Designing a minibinder against antibiotic biosynthesis monooxygenase

The target is an antibiotic biosynthesis monooxygenase from Pseudomonadota.

Target sequence: MFIRCAFFKGQVKPGMEQAFNRHVHETLVPLWTRFPGALEVRVLRQLESDVGDPELAMVLSIRYATREDIARALDSPVRYESREASKALFDMFDGTVFHTVFSADEFPLPAA

Starting binder sequence: MSDEEIRRYAETALKYARQILKRYIQVAGEPGSEIYYEDIDWQLDFLFDWAEEIGAESLLEQGEEVLEKALAIFDAR

Here is the predicted structure of the unmutated complex.
């Protein structure tokens, strides 16, 4: 399976944490969860880092079955709508966004 | 945002678009490689908005050059 991440490298601007979180949860998440072929959407917020630098304000993680499903999602109307809606985040966030696709293996845990 | 901050964001988007294009050239035609075109398009859409906001004509021209090259690969598929 495959996971495509958007890394929001940087920091939420001082005093804008509530506005940033509100825009993410009220505007962007309803769009991201409608991406065709998406199997799971996670919004990750960094709490700490062993290198002492909170360089990742947020990571969007979307799981897909195939790379072709990713390509189909990226060519969808809802994906372009989410791109436009994401532009408002740069009023609240100081940094850059980049994307990475991972191949992912998933392993069942031993029975309890 | 200040014009200097916007210029820095635009320059970073251009840098990423160029890095992605280099990889796209290497993998053009492989199954799933159109993801690279979409990632270039994403960075360039932000670049064009930011560069237009501050009137940075050189950044617009450089972004258009990257887009032209990415489209040539995408359309040849």
């Amino acid at each position: 399976m495959f996971i495509r991440c958007a890394f929001f490298k940087g920091q939420v601007k001082p005093g804008m944490e509530q506005a940033f979180n509100r825009h993410v949860h009220e505007t962007l998440v309803p769009l991201w969860t409608r991406f065709p072929g998406a199997l799971e959407v996670r919004v990750l917020r960094q709490l700490e880092s062993d290198v002492g630098d909170p360089e990742l304000a947020m990571v969007l993680s979307i799981r897909y079955a195939t790379r072709e499903d990713i390509a189909r999602a990226l060519d969808s109307p809802v994906r372009y709508e989410s791109r436009e809606a994401s532009k408002a985040l740069f009023d609240m966030f100081d940094g850059t966004v980049f994307h990475t696709v991972f191949s992912a293996d998933e392993f069942p845990l031993p029975a309890a | 945002m200040s014009d200097e901050e916007i210029r820095r964001y635009a320059e970073t988007a251009l840098k990423y678009a160029r890095q992605i294009l280099k990889r796209y050239i290497q993998v053009a035609g492989e199954p799933g490689s159109e993801i690279y075109y979409e990632d270039i398009d994403w960075q360039l859409d932000f670049l064009f908005d930011w560069a237009e906001e501050i009137g940075a004509e050189s950044l617009l021209e450089q972004g258009e050059e990257v887009l032209e090259k990415a489209l040539a690969i995408f359309d040849a598929r």

Every structure and outcome here is a computed prediction, not a laboratory measurement.

The first mutation, D41E in the binder's second helix, likely makes binding neither tighter nor looser than in the starting design. Aspartate and the longer glutamate both form a salt bridge with target R83, so the extra reach seems to add nothing here. The starting design is kept.

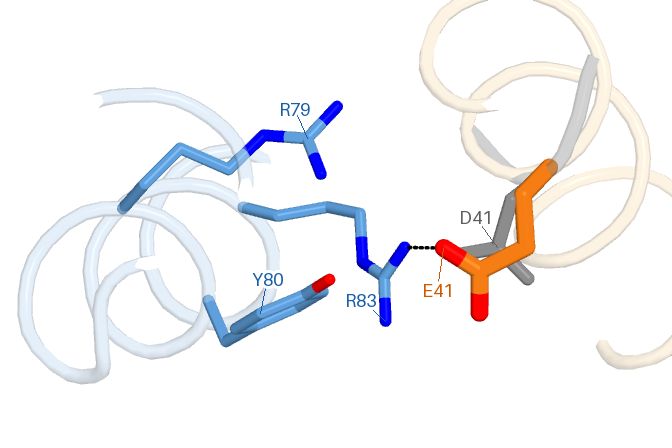
D41E beside target R79, Y80 and R83, with the old side chain in gray, the new one in orange and target residues in blue. The close-ups each come from a single predicted structure, whose polar contacts are dashed; some don't hold up in repeat predictions, and the text doesn't count them.

For the Y9K variant, in the first helix, binding to the target probably improves. The tyrosine lies against target F90 and G95 and hydrogen-bonds to D94. Lysine still rests on F90 but bonds to the target backbone at F93 and G95, which suggests that a flexible chain ending in an amine suits these carbonyls. Y9K is carried forward.

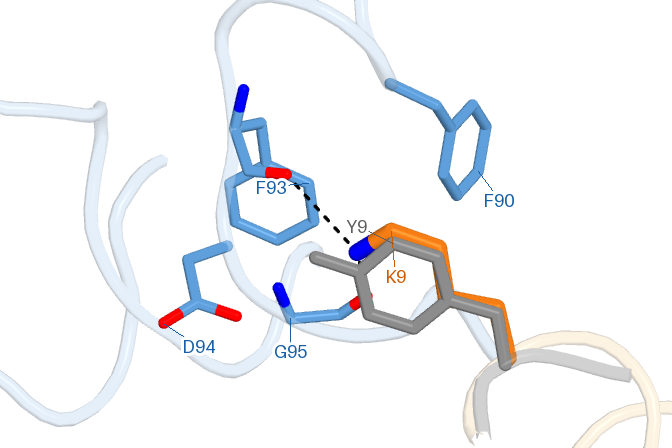
Y9K with target F90, F93, D94 and G95.

With E34N/D45I/D49E, all in the second helix, the binder's predicted hold on the target loosens greatly. N34 gives up the contact with target A71. I45 cannot make the aspartate's salt bridges to target R83 and K87, although E49 keeps its own to K87. Binder E38 also loses a backbone hydrogen bond with target R79. The lost charge pairing is a plausible cause, but the mutations are not tested separately. All are discarded.

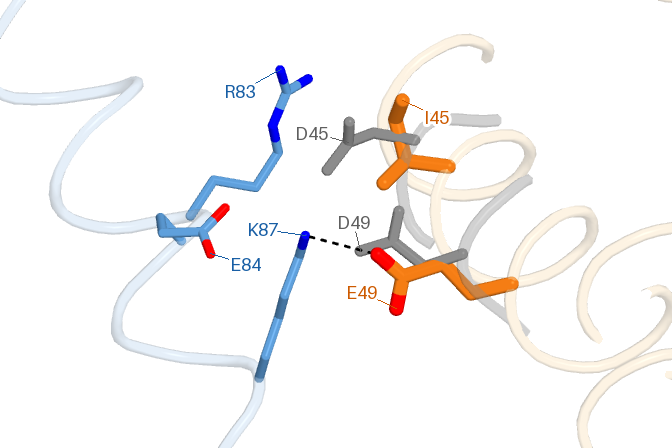
D45I/D49E with target R83, E84 and K87.

The predicted affinity of the Q43L variant, set against the best design so far, comes out far behind. This second-helix glutamine hydrogen-bonds to the backbone of target V97. Leucine has no polar group to offer and only grazes V97, and new contacts by binder D41 and W42 apparently do not compensate.

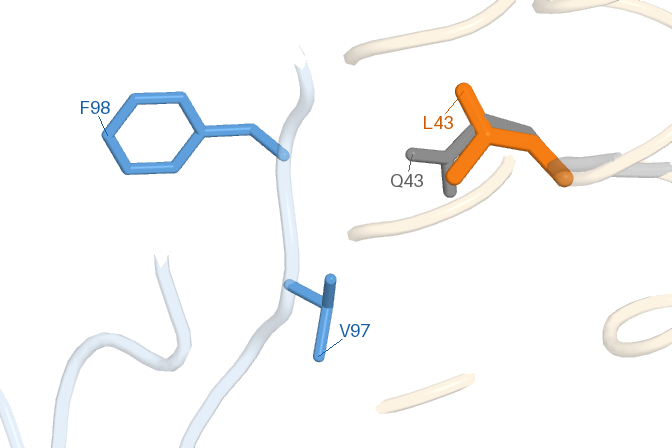
Q43L with target V97 and F98.

If the binder acquires E38V, also in the second helix, the complex is expected to be much less stable. Despite lying near the acidic target D75, E38 makes a salt bridge and a backbone hydrogen bond with target R79 and a hydrogen bond to Y80. Valine retains only the contact with target L74, and binder E34 and I35 lose some packing. It seems too short and nonpolar for this site.

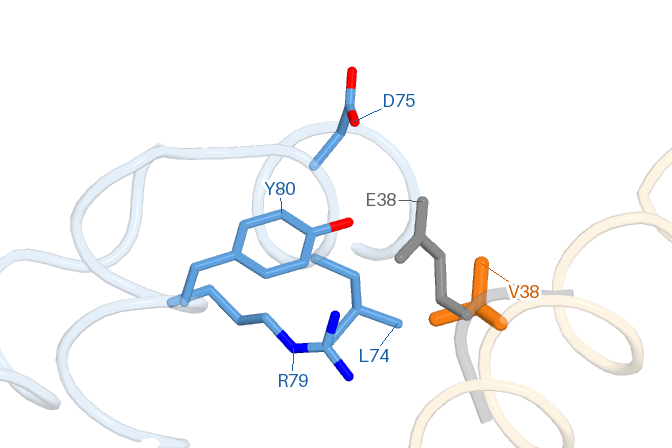
E38V with target L74, D75, R79 and Y80.

Against the best design so far, Q43F likely loses on binding by a wide margin. The ring settles against target V97 and F98, but the bond to the V97 backbone is gone, and binder K9, Y16 and I35 each lose a contact. Since leucine also fares badly, hydrophobic bulk appears to be a poor substitute for the glutamine's hydrogen bond.

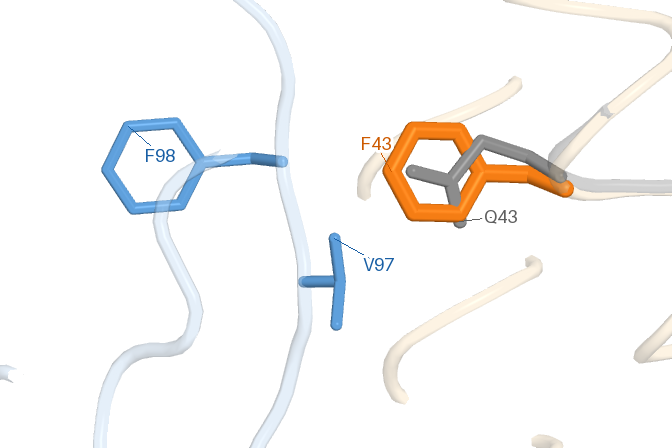
Q43F with target V97 and F98.

M1N/D45N/F46E, which alters the N-terminus and the second helix, likely makes a far looser binder. Beforehand, M1 and F46 touch target F90, while D45 pairs with target R83 and K87. The variant cannot be placed reliably on the target, so its contacts are unknown. Putting a charge against F90 while removing one beside R83 and K87 could be costly, but no single mutation can be blamed.

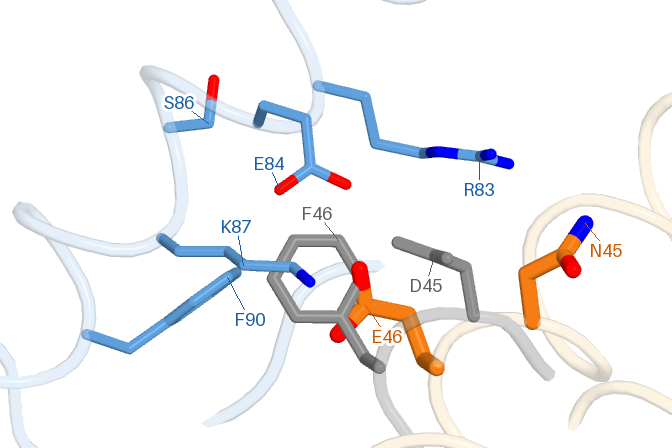
D45N/F46E with target R83, E84, S86, K87 and F90.

For G32N, in the loop before the second helix, binding probably improves. Glycine scarcely reaches target R67, whereas asparagine lies against both R67 and E68. Elsewhere, binder I35 trades target R67 for L74, and binder K9 shifts a hydrogen bond from the backbone of G95 to that of F90. The gain may come from giving the loop a side chain that reaches the target. The best design so far is now Y9K/G32N.

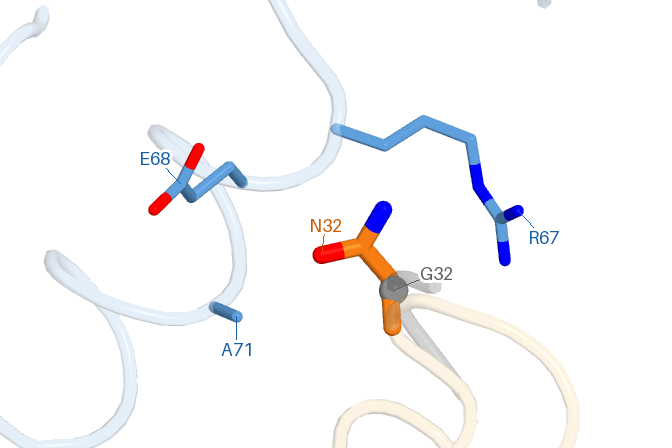
G32N with target R67, E68 and A71.

With D41E tried again on this new background, the modelled hold on the target is essentially unchanged. Either acid pairs with target R83, as before, and D41 stays.

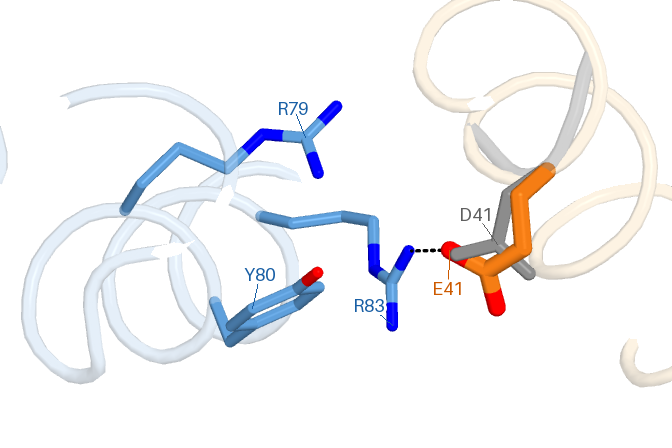
D41E with target R79, Y80 and R83.

The computed affinity of the F46M variant comes out about even with the best design so far. Methionine keeps the phenylalanine's contacts with target K87 and F90 and loses the one with R83. A long, flexible hydrophobic chain seems able to stand in for the ring, but it brings no gain and is not adopted.

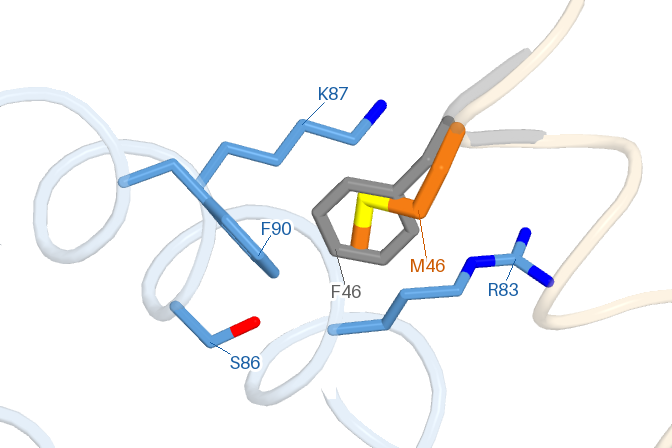
F46M with target R83, S86, K87 and F90.

If the binder takes F46I instead, the complex is predicted to be less stable. Isoleucine touches target F90 but neither R83 nor K87. The comparison with methionine suggests that hydrophobicity alone is not enough, and that a shorter, beta-branched chain cannot span F90 and K87. F46 stays.

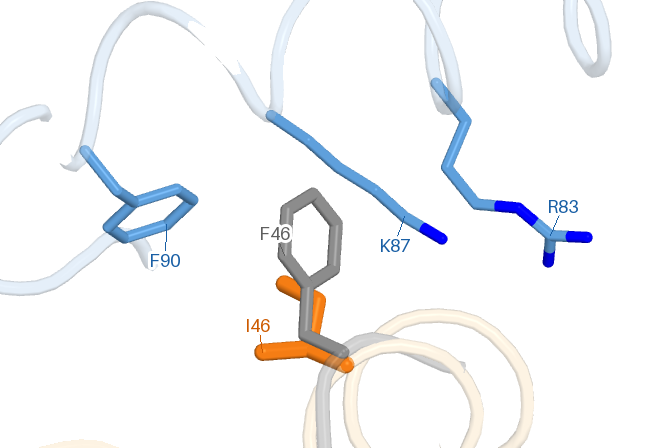
F46I with target R83, K87 and F90.

Against the best design so far, E38Y/D41E/W42F in the second helix likely wins on binding. Y38 lies along target L74 and D75, keeps the backbone bond with R79, and hydrogen-bonds to D75 where E38 placed a like charge. E41 still pairs with target R83 and takes over the R79 salt bridge and Y80 hydrogen bond that E38 supplied. F42 meets target R83, V97 and H99, as the tryptophan did.

D41E alone makes no clear difference, and E38V leaves those polar contacts unreplaced. The mutations may therefore cooperate, with E41 freeing position 38 for a residue better suited to target D75, although none can be credited alone. All three are carried forward.

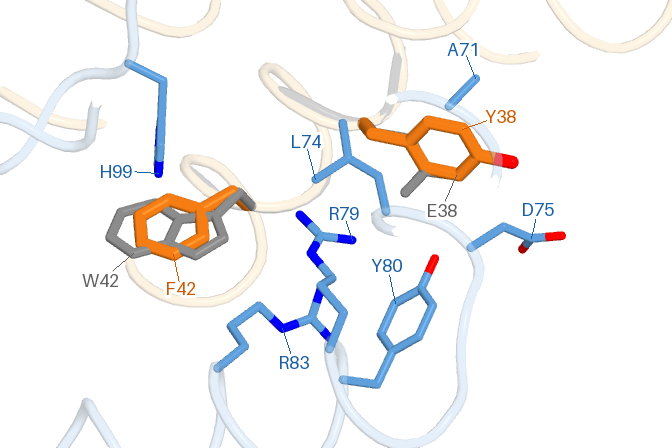
E38Y/W42F with target L74, D75, R79, Y80, R83 and H99.

N32Q likely leaves the binder neither tighter nor looser than this new best design. The longer amide rests against the same target residues, R67 and E68, so the loop seems to accept either length. N32 is retained.

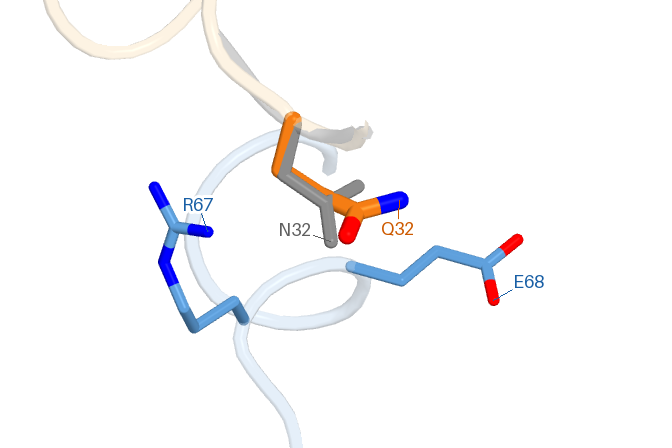
N32Q with target R67 and E68.

For the E34Y/D49A/W50V variant, in the second helix, binding probably deteriorates sharply. Y34 preserves the contact with target A71, but A49 loses the salt bridge to target K87, and V50 falls short of F90. Binder K9 also leaves F90, and binder Y16 and P31 lose contacts with target T96 and R67, respectively. Uncovering F90 and removing a partner of K87 may explain the result, though the individual effects are unresolved.

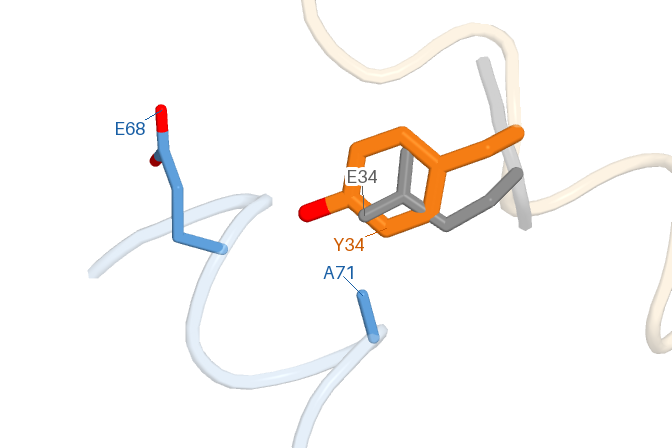
E34Y with target E68 and A71.

With R8K, in the first helix, the predicted hold on the target stays about the same. The arginine's salt bridge to target D94 disappears, and the lysine finds no lasting partner. Meanwhile, binder K9 no longer sits near the like charge of target K13 and moves a hydrogen bond from the F90 backbone to G95. These changes may cancel, or the bridge may matter little. R8 stays.

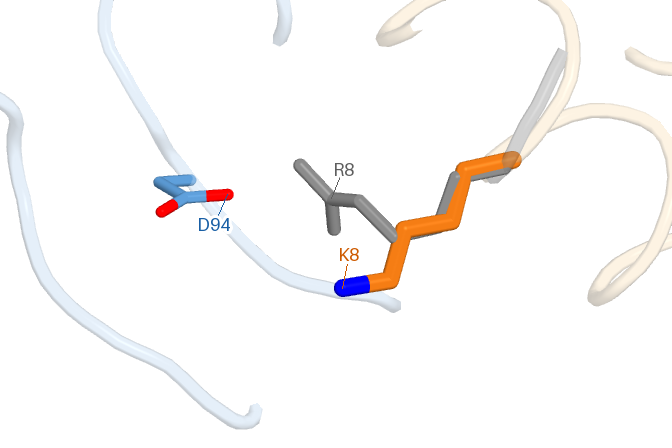
R8K with target D94.

The predicted affinity of the T12V variant, also in the first helix, comes out level with the best design so far. Valine has nearly the shape of threonine and sits against target T96 as it does, although binder Y16 loses its packing there. The hydroxyl appears dispensable, but T12 is kept.

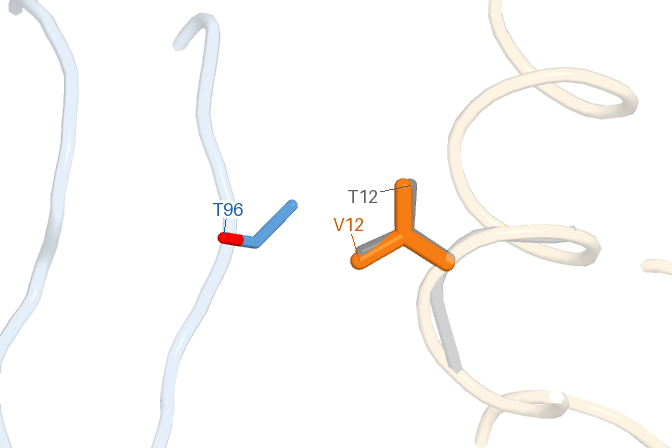
T12V with target T96.

The best design overall carries Y9K/G32N/E38Y/D41E/W42F. It is predicted to bind far better than the starting design, and its interface is modelled with confidence.

Final binder sequence: MSDEEIRRKAETALKYARQILKRYIQVAGEPNSEIYYYDIEFQLDFLFDWAEEIGAESLLEQGEEVLEKALAIFDAR

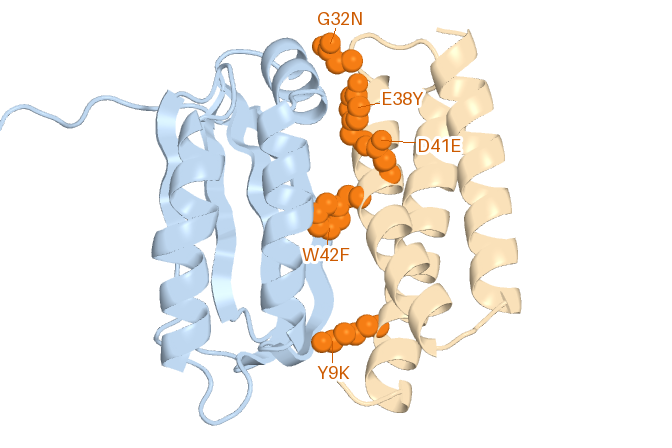
The final complex, with the target in pale blue, the binder in pale orange and the side chains that differ from the start as orange spheres.

Against this target, the predictions favor a binder whose second helix combines acidic and hydrophobic side chains. Binder E41, D45 and D49 pair with the basic strip of target R79, R83 and K87, and binder D39 pairs with target R4. Tyrosine at 38 and phenylalanine at 42 are favored in combination with E41. Position 43 does best with glutamine, which bonds to the target V97 backbone, and position 46 with a long hydrophobic chain, phenylalanine or methionine, that joins binder W50 in covering target F90. Outside this helix, the predictions favor lysine at 9 to meet the target backbone around F93, and an amide side chain at 32 to reach target R67 and E68.

They disfavor hydrophobic replacements for Q43, valine at 38 and isoleucine at 46, along with combinations that strip the acid from 45 or 49 or remove the large hydrophobic side chains around target F90.